Mutating a minibinder against a ricin B lectin domain

The target is a ricin B lectin domain-containing protein from Selaginella moellendorffii.

Target sequence: MDFSLAVRDDGVVLVPSNHHDDSQQWYKDMSWSTRVRDEKGFPAFALVNKATRKALKHATEELQQVLLVDYNPRVVDESVLWTVSEDMGSGFRTIRMASNIKLNLDAFRGDKRSGGVKDGTPAVLYRWKKQENQLWKIIPL

Starting binder sequence: SSKLKYYPPEPTPEQLARNERYRNMPWVIRPFRRKGLQAAASPSGLTPMQELQQLLAAGGKGYGDYEDKFNPKDAEYDEQDAAYDEEEEAQ

Predicted structure:
């Protein structure tokens, strides 16, 4: 069963993939990608949810669920800017805070020991631990 | 403190066209999944969100301590995905 990052009940979670569900579809806003880069030189982008029109925003502390905020593409807001890492294998990469690449998107207890990603798995901010539940693909529909 | 790097060069026409395409097409964000792994019910009976809240109430102890290294051979195959991700590399 495939899972996708989605907005549900104003929270960012993993849900079973459904191509007809706008809440699990995102726009990749590259407006700042040539002018704003992370410390390793990777281009920054925002992820804007199709259903809510809100951008994925950094949590303020580790283990907090990532946030959603009204998005204004005409103003740089560092808290909604992400970069991806280099390819870690087979196209899987981290999705990390552009302003601090040590912190990245983490599917809470989505690792094999915890039974994998489930319907409702929260997406949290956490430090990079080289774990499988911190790796993602951003794929066009 | 922020470690962003700001660059003055204006986008090229090719970058502008790419940015417009990406803004107008939907994307999905898929987590890594082990080949053949089926979702298991929580042993505690809690939802994943309830498990998060329980861990936070306990101060986040032990999260990420398990060594569960990423192995791309364990992933479900999707050859089409790689073609669209290539433009994200650093300069």
């Amino acid at each position: 069963m495939d899972f996708s990052l989605a907005v549900r009940d104003d929270g960012v979670v993993l849900v079973p993939s459904n191509h007809h569900d706008d809440s699990q579809q995102w726009y990749k806003d590259m407006s700042w990608s040539t002018r704003v880069r992370d410390e390793k030189g990777f281009p920054a982008f925002a992820l804007v949810n199709k259903a809510t029109r809100k951008a994925l925003k950094h949590a303020t502390e580790e283990l907090q669920q990532v946030l959603l905020v009204d998005y204004n593409p005409r103003v740089v807001d560092e808290s909604v800017l992400w970069t991806v890492s280099e390819d870690m294998g087979s196209g899987f990469r981290t999705i990390r805070m552009a302003s601090n690449i040590k912190l990245n998107l983490d599917a809470f207890r989505g690792d094999k020991r915890s039974g994998g990603v489930k319907d409702g798995t929260p997406a949290v901010l956490y430090r990079w631990k080289k774990q499988e539940n911190q790796l993602w693909k951003i794929i066009p529909l | 403190s922020s470690k962003l790097k700001y660059y003055p060069p204006e986008p090229t026409p090719e970058q502008l066209a790419r940015n417009e395409r990406y803004r107008n097409m939907p994307w999905v964000i898929r987590p890594f999944r082990r080949k053949g792994l089926q979702a298991a019910a929580s042993p505690s009976g809690l939802t994943p969100m309830q498990e998060l809240q329980q861990l936070l109430a306990a101060g986040g102890k032990g999260y990420g301590d398990y060594e569960d290294k990423f192995n791309p051979k364990d992933a479900e195959y999707d050859e089409q995905d790689a073609a669209y991700d290539e433009e994200e590399e650093a300069q």

Every structure and binding outcome described here is a computational prediction rather than a measurement.

1. The starting design is the first reference, and this candidate adds S1A, R33I, L55I and E88M. Binder R33 and E88 form salt bridges with target D2 and K28 respectively, L55 rests against target F108, and S1 grazes target S99. Binding is predicted to be about the same, so the reference stays. Both bridges disappear, while I33 finds target F3 and V117, and I55 keeps its partner. New nonpolar contact may offset the lost charge pairs.

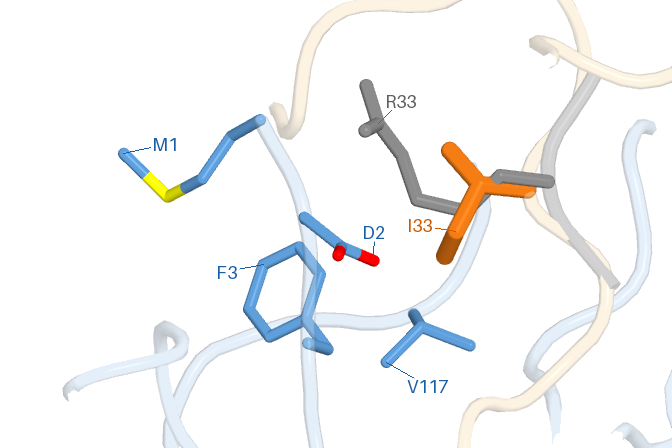
R33I beside target M1, D2, F3 and V117, with the old side chain gray, the new one orange and target residues blue. These views use one predicted model apiece and draw its polar contacts as dashes; the description keeps to bonds found in a majority of the models.

2. Next come E51M and Y63R. Binder E51, in helix 2, pairs with target R109. The loop residue Y63 lies among target L63, F108, R109 and Y126, hydrogen bonding to D106, N133 and the R109 backbone. The pair is predicted to weaken binding and is dropped. Arginine makes a salt bridge to target D106 but reproduces little of the tyrosine's network, and M51 cannot keep its charge pair. Either loss could be responsible.

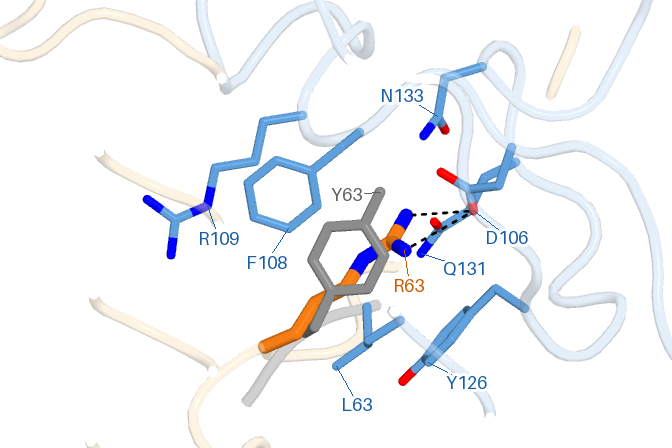
Y63R among target L63, D106, F108, R109, Y126 and N133.

3. This candidate combines M25Q, R30P, L37V and F70Y. Binder M25 touches target P140, R30 pairs backbones with target K137, L37 grazes target G116, and F70 lies against target M88, G89, F92, E132 and L135. It is level with the reference by the score and is not kept. Proline preserves the strand pairing, and V37 reaches target K112. Y70 leaves target F92 but hydrogen bonds to the M88 backbone, perhaps an even exchange.

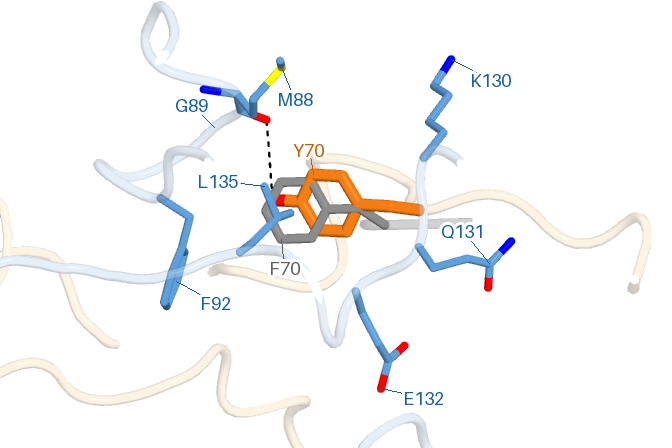
F70Y with target M88, G89, F92, K130, E132 and L135.

4. The mutations are L4V, R23N, R34K and A90S. Binder L4 sits against target V36, E78, A98 and S99, and A90 against target G41 and F42. R23 and R34 form salt bridges with target D29 and E132 respectively. Little change in affinity is expected, and the reference stands. Valine keeps the leucine's partners, and N23 hydrogen bonds to the target M30 backbone. Both bridges go, suggesting that neither is essential.

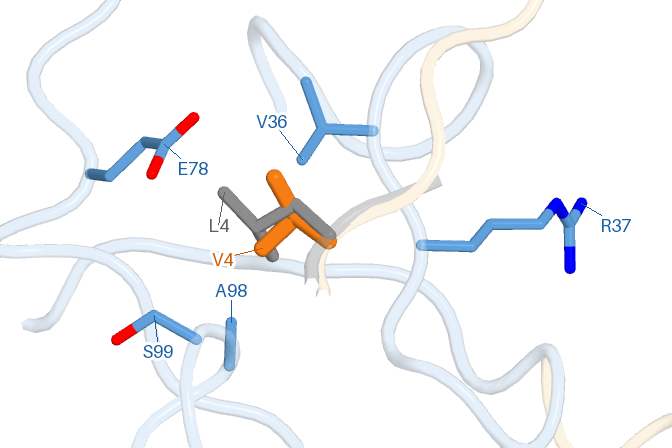
L4V against target V36, E78, A98 and S99.

5. Y63D and P72L change the binder tyrosine held between target L63, D106, F108 and Y126, and a loop proline touching target G89. They are expected to reduce affinity and are discarded. D63 makes only a salt bridge to target R109, while L72 adds target S90. Candidates with either charge at binder position 63 have now fallen behind, which suggests that the ring and its hydrogen bonds matter, though neither mutation is tested alone.

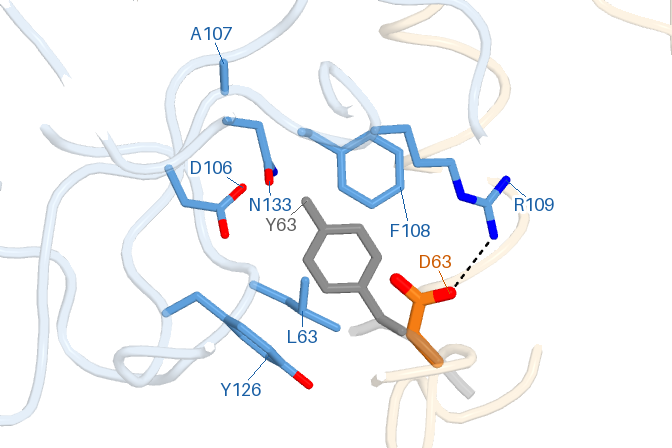
Y63D with target L63, D106, F108, R109 and Y126.

6. Here the binder takes W27L, F32V, R34L and Y77M. W27, in the strand, contacts target Y27, K28 and I138 through P140, and F32 meets target F92, E132 and L135. R34 pairs with target E132 but sits near the positive K112, while Y77 has no steady partner. The candidate is predicted to strengthen binding and becomes the reference. L27 and V32 retain their backbone hydrogen bonds and most of their packing, L34 still touches both neighbours, and M77 reaches target S90 and F92. Relief of charge repulsion and the added methionine contact are plausible causes, but the four mutations cannot be separated.

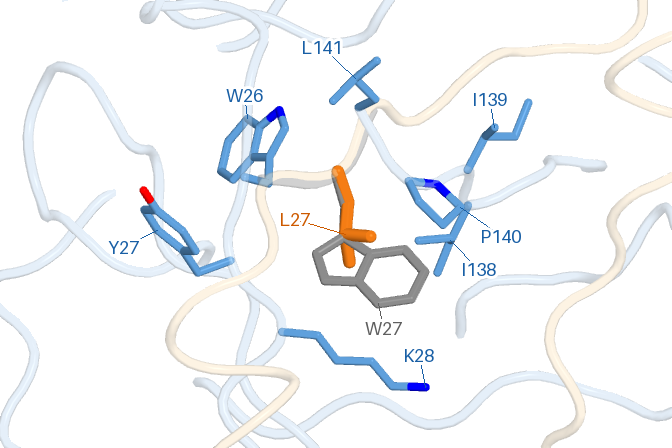
W27L alongside target W26, Y27, K28, I138, I139 and P140.

7. K5R and F70Y are made on this new reference. Binder K5 hydrogen bonds to the backbone of target R37 and E39, and F70 contacts target F92, Q131, E132 and L135. Predicted binding hardly moves, so neither is retained. R5 spreads over target R37 through K40, and Y70 bonds to the target G89 backbone. Binder residues 70, 75 and 77 all lose target F92, however, which may cancel the gains.

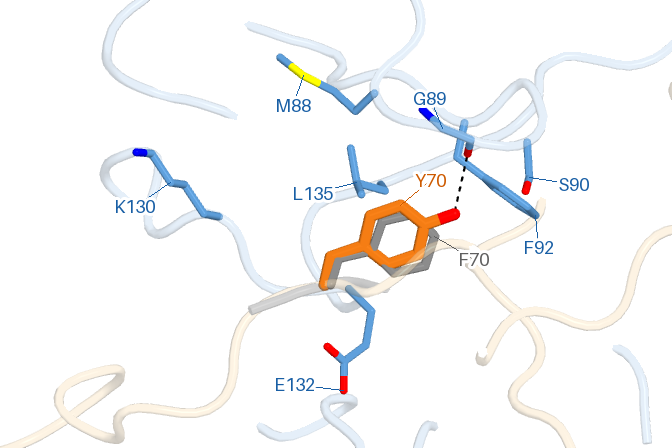
F70Y near target G89, F92, K130, E132 and L135.

8. F70Y, at the ring lying against target F92 and L135, is now paired with Y7F. Binder Y7 pairs backbones with target R35 and leans on R35 and R37. By the score this is a tie, leaving the reference in place. Y70 again trades target F92 for G89. F7 keeps the tyrosine's contacts, so that hydroxyl appears dispensable.

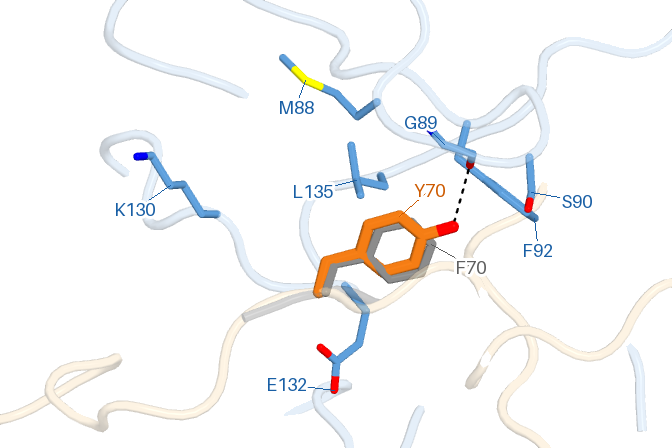
F70Y amid target M88, G89, S90, F92 and L135.

9. The next candidate carries K5M, M25L, R30Y and L52V. Binder K5 runs along target R37 and E39, M25 touches target P140, and R30 meets target K137 and I139. L52, in helix 2, covers target F108, P122 and V124. The set is predicted to impair binding and is dropped. The first three positions largely keep their partners, but V52 no longer reaches target V124, and binder P31 loses target F3 and V117. Poorer hydrophobic packing at either site could explain the result.

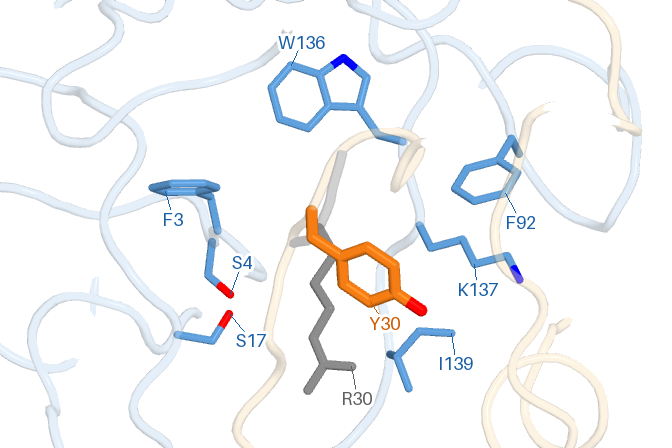
R30Y with target F3, S4, W136, K137 and I139.

10. R30V alters the binder strand where it meets target K137 and I139, and G64M replaces a glycine whose backbone bonds to target Q131. Affinity is expected to stay much the same, and the reference is unchanged. Valine maintains the strand pairing. Methionine gains contact with target Y126, K129, Q131, N133 and Q134, and the contacts do not explain why this brings no benefit.

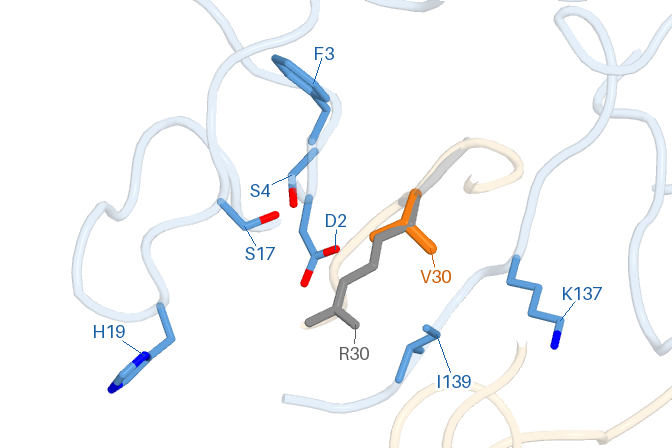
R30V beside target D2, S4, K137 and I139.

11. R18K, L27Q, L56I and Y66W come together. Binder R18 skims target M30 and S33, L27 contacts target K28 and I138 through P140, L56 touches target L63, and Y66 lies against target R113. The candidate is comparable by the score and is set aside. Q27 loses target K28 but keeps its backbone bond to W26, and W66 adds packing with target D111 and Q131. At binder position 27, the backbone may matter more than the side chain.

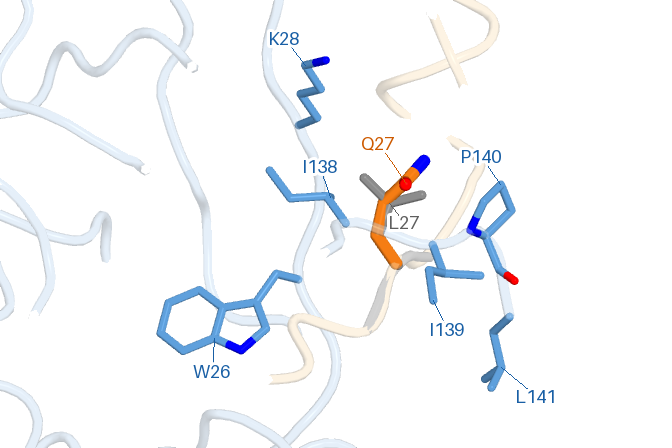
L27Q next to target W26, K28, I138, I139 and P140.

12. This set is S2T, Y66F, E89D and A90S. Binder S2 hydrogen bonds to target E78, Y66 meets target R113 and Q131, E89 makes only glancing contacts, and A90 touches target G41 and F42. No real change in binding is predicted, and none is carried forward. F66 keeps its partners and adds target D111, while T2 and S90 give up their steady contacts. The binder's extreme ends probably contribute little.

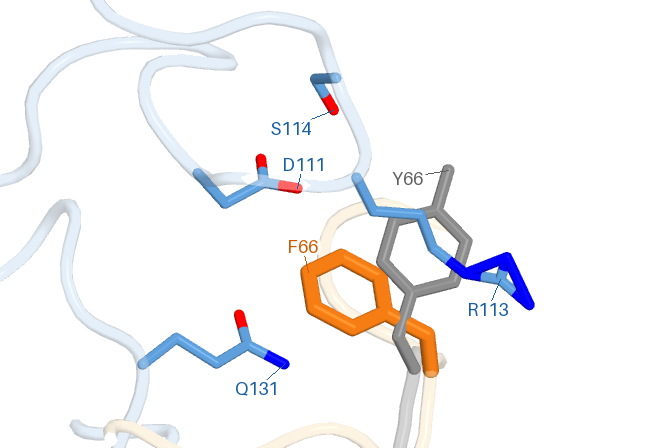
Y66F with target D111, R113, S114 and Q131.

13. P9A and L37F both fall in binder loops, where P9 grazes target R35 and L37 touches target G115. The candidate is expected to enhance affinity and takes over as the reference. F37 lies across target K112, G115 and G116, and the backbone of binder A40 gains hydrogen bonds to target G115 and K118, although binder P31 loses target F3 and V117. The broad ring may settle the two loops against each other. A9 remains marginal, making L37F the likelier cause, but an effect of removing the proline cannot be excluded.

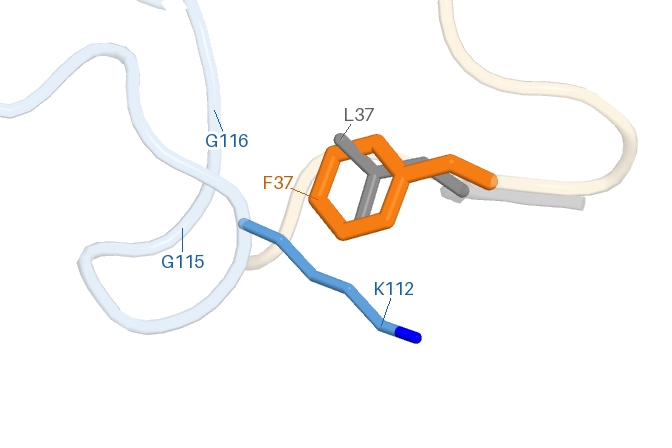
L37F against target K112, G115 and G116.

14. D78N and E89D sit in the binder's acidic tail. D78 has no steady partner, and E89 only brushes target R37 and F42. Predicted binding is essentially unaltered, so the reference holds. D89 forms a salt bridge with target K28 and touches P43. Such a peripheral charge pair probably gains little over being solvated.

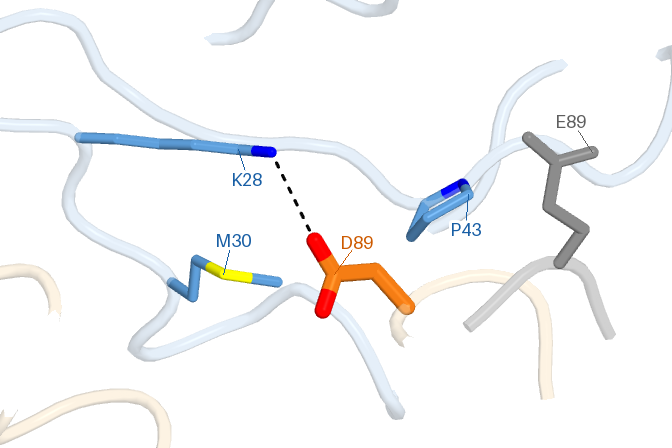
E89D near target K28, M30 and P43, with the old binder laid onto the new pose.

15. S2N and E88R change opposite ends of the binder, where S2 bonds to target E78 and E88 skims target K28 and P43. The candidate is neither superior nor inferior by the score and is not adopted. N2 loses the hydrogen bond and R88 finds no steady partner, while binder E87 and E89 pair with target R93 and K28 respectively. The tail seems able to rearrange at little cost.

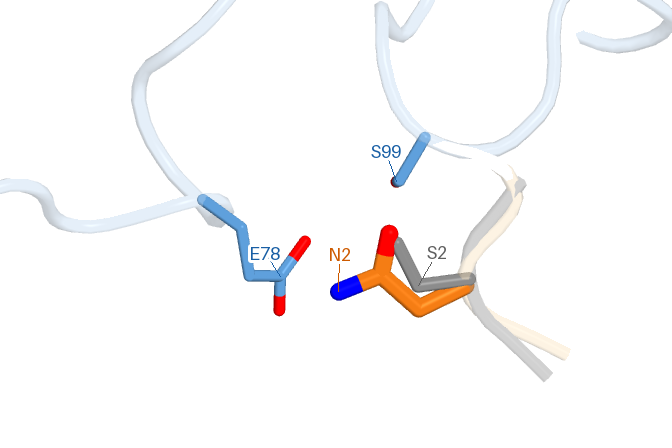
S2N beside target E78 and S99.

16. Now the mutations are P11A, L52A, K69S and E76D. Binder P11 touches target R35, L52 covers target F108, P122 and V124, K69 meets target K130, and E76 has no steady contact. This combination is inferior by the score and is rejected. A52 retains only target F108, A11 loses target R35, and binder D81 loses its bridge to target K137. As with L52V, shortening the leucine uncovers part of a hydrophobic patch, a likely cause although other mutations accompany it both times.

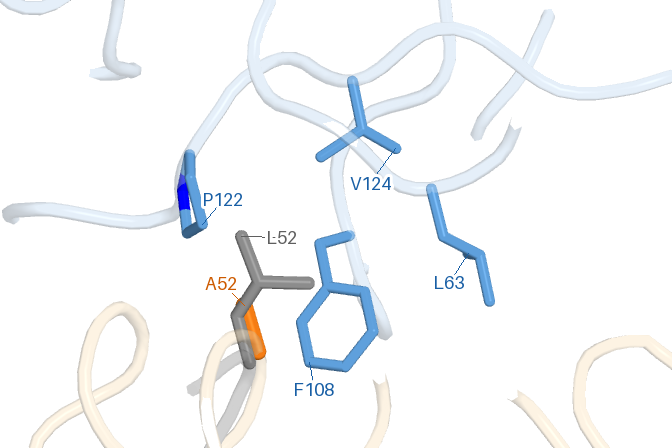
L52A with target L63, F108, P122 and V124.

17. K3S and V28I follow. Binder K3 touches target E39 and pairs backbones with S99, close to the like charge of target K102. V28 both pairs with and rests against target I139. Expected affinity is about equal, and the reference remains. I28 behaves like the valine. S3 sheds the repulsion along with the lysine's steady contacts, effects that may balance.

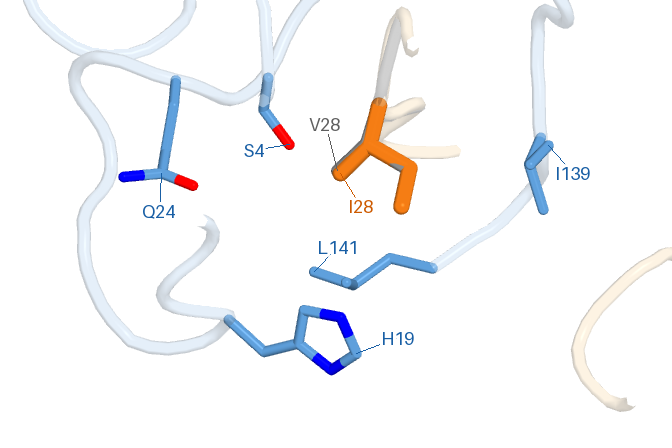
V28I among target S4, H19, Q24, I139 and L141.

18. A40G alters the binder residue whose backbone bonds to target G115 and K118, and E86K alters one that grazes target V84. Binding is predicted to be similar, so neither is kept. Glycine holds only the bond to target G115, and K86 has no steady partner. Gains elsewhere, such as binder P31 returning to target F3, may compensate.

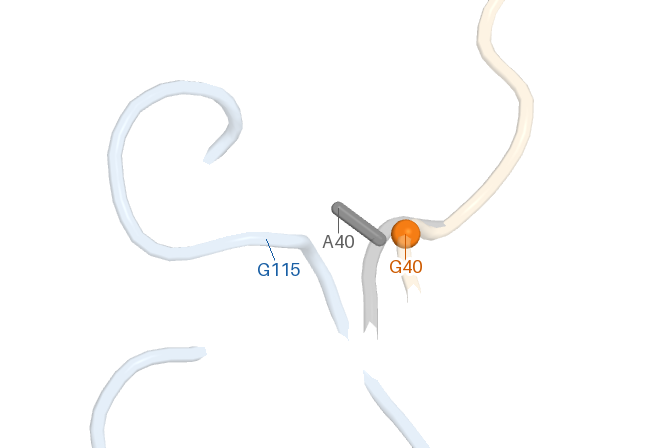
A40G next to target G115.

19. This candidate pairs Y22F with I29S. Binder Y22, in helix 1, rests on target K28 and M30. I29 pairs backbones with target L5 and sets its side chain among L5, W26, L47, W136 and I138. The mutations are predicted to weaken binding greatly and are discarded. The binder can no longer be placed reliably, so no new contacts can be read. A small polar serine in that hydrophobic pocket is a likelier cause than the conservative Y22F, though neither is isolated.

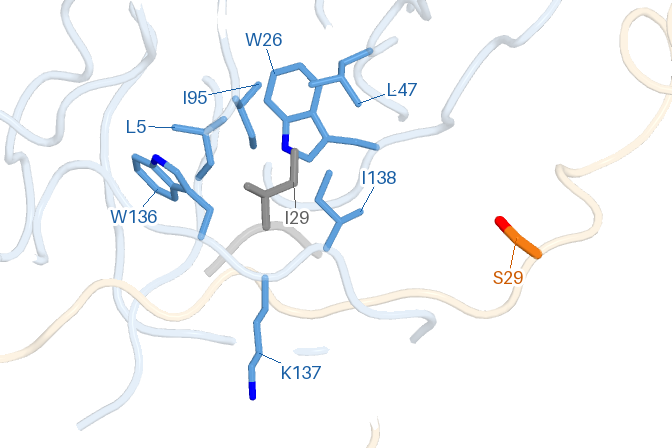
I29S among target L5, W26, L47, W136 and I138, with the variant laid onto the earlier design's pose.

The best design is candidate 13, which carries P9A, W27L, F32V, R34L, L37F and Y77M. It is predicted to bind more strongly than the starting design, and its interface is modelled with confidence.

Final binder sequence: SSKLKYYPAEPTPEQLARNERYRNMPLVIRPVRLKGFQAAASPSGLTPMQELQQLLAAGGKGYGDYEDKFNPKDAEMDEQDAAYDEEEEAQ

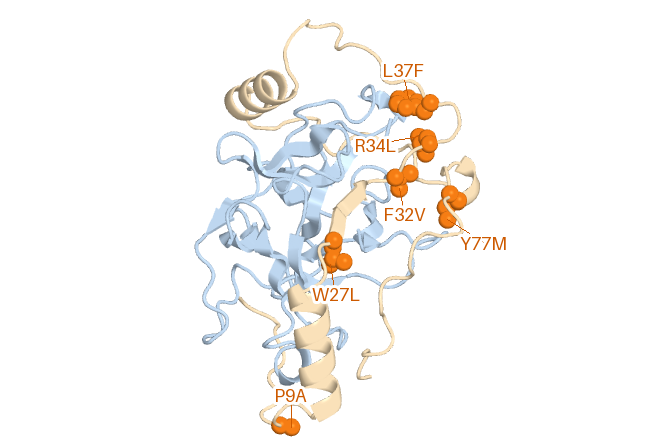
The final complex, with the target pale blue, the binder pale orange and side chains that differ from the start as orange spheres.

The predictions favor a binder that combines backbone pairing with a few well-fitted side chains. Binder residues 26 to 32 pair with target L5, W26 and the stretch from L135 to L141, while binder residues 5 and 7 pair with target R37 and R35. Three binder side chains appear to matter most, all judged from combined mutations. Position 29 suits a hydrophobe such as isoleucine in the pocket lined by target W26 and W136. Position 52 suits a leucine, long enough to span target F108, P122 and V124. Position 63 suits a tyrosine, which offers both a ring and hydrogen bonds to target D106 and N133.

The favored combinations also put an uncharged residue at binder position 34 beside target K112, an aromatic ring at 37 against target G115 and G116, and methionine at 77 near target S90. Binder positions 27, 66 and 70 tolerate some variation, and shuffling salt bridges in the tail brings no predicted gain. The changes to avoid are a small polar residue at binder position 29, a shorter side chain at 52 and a charge of either sign at 63.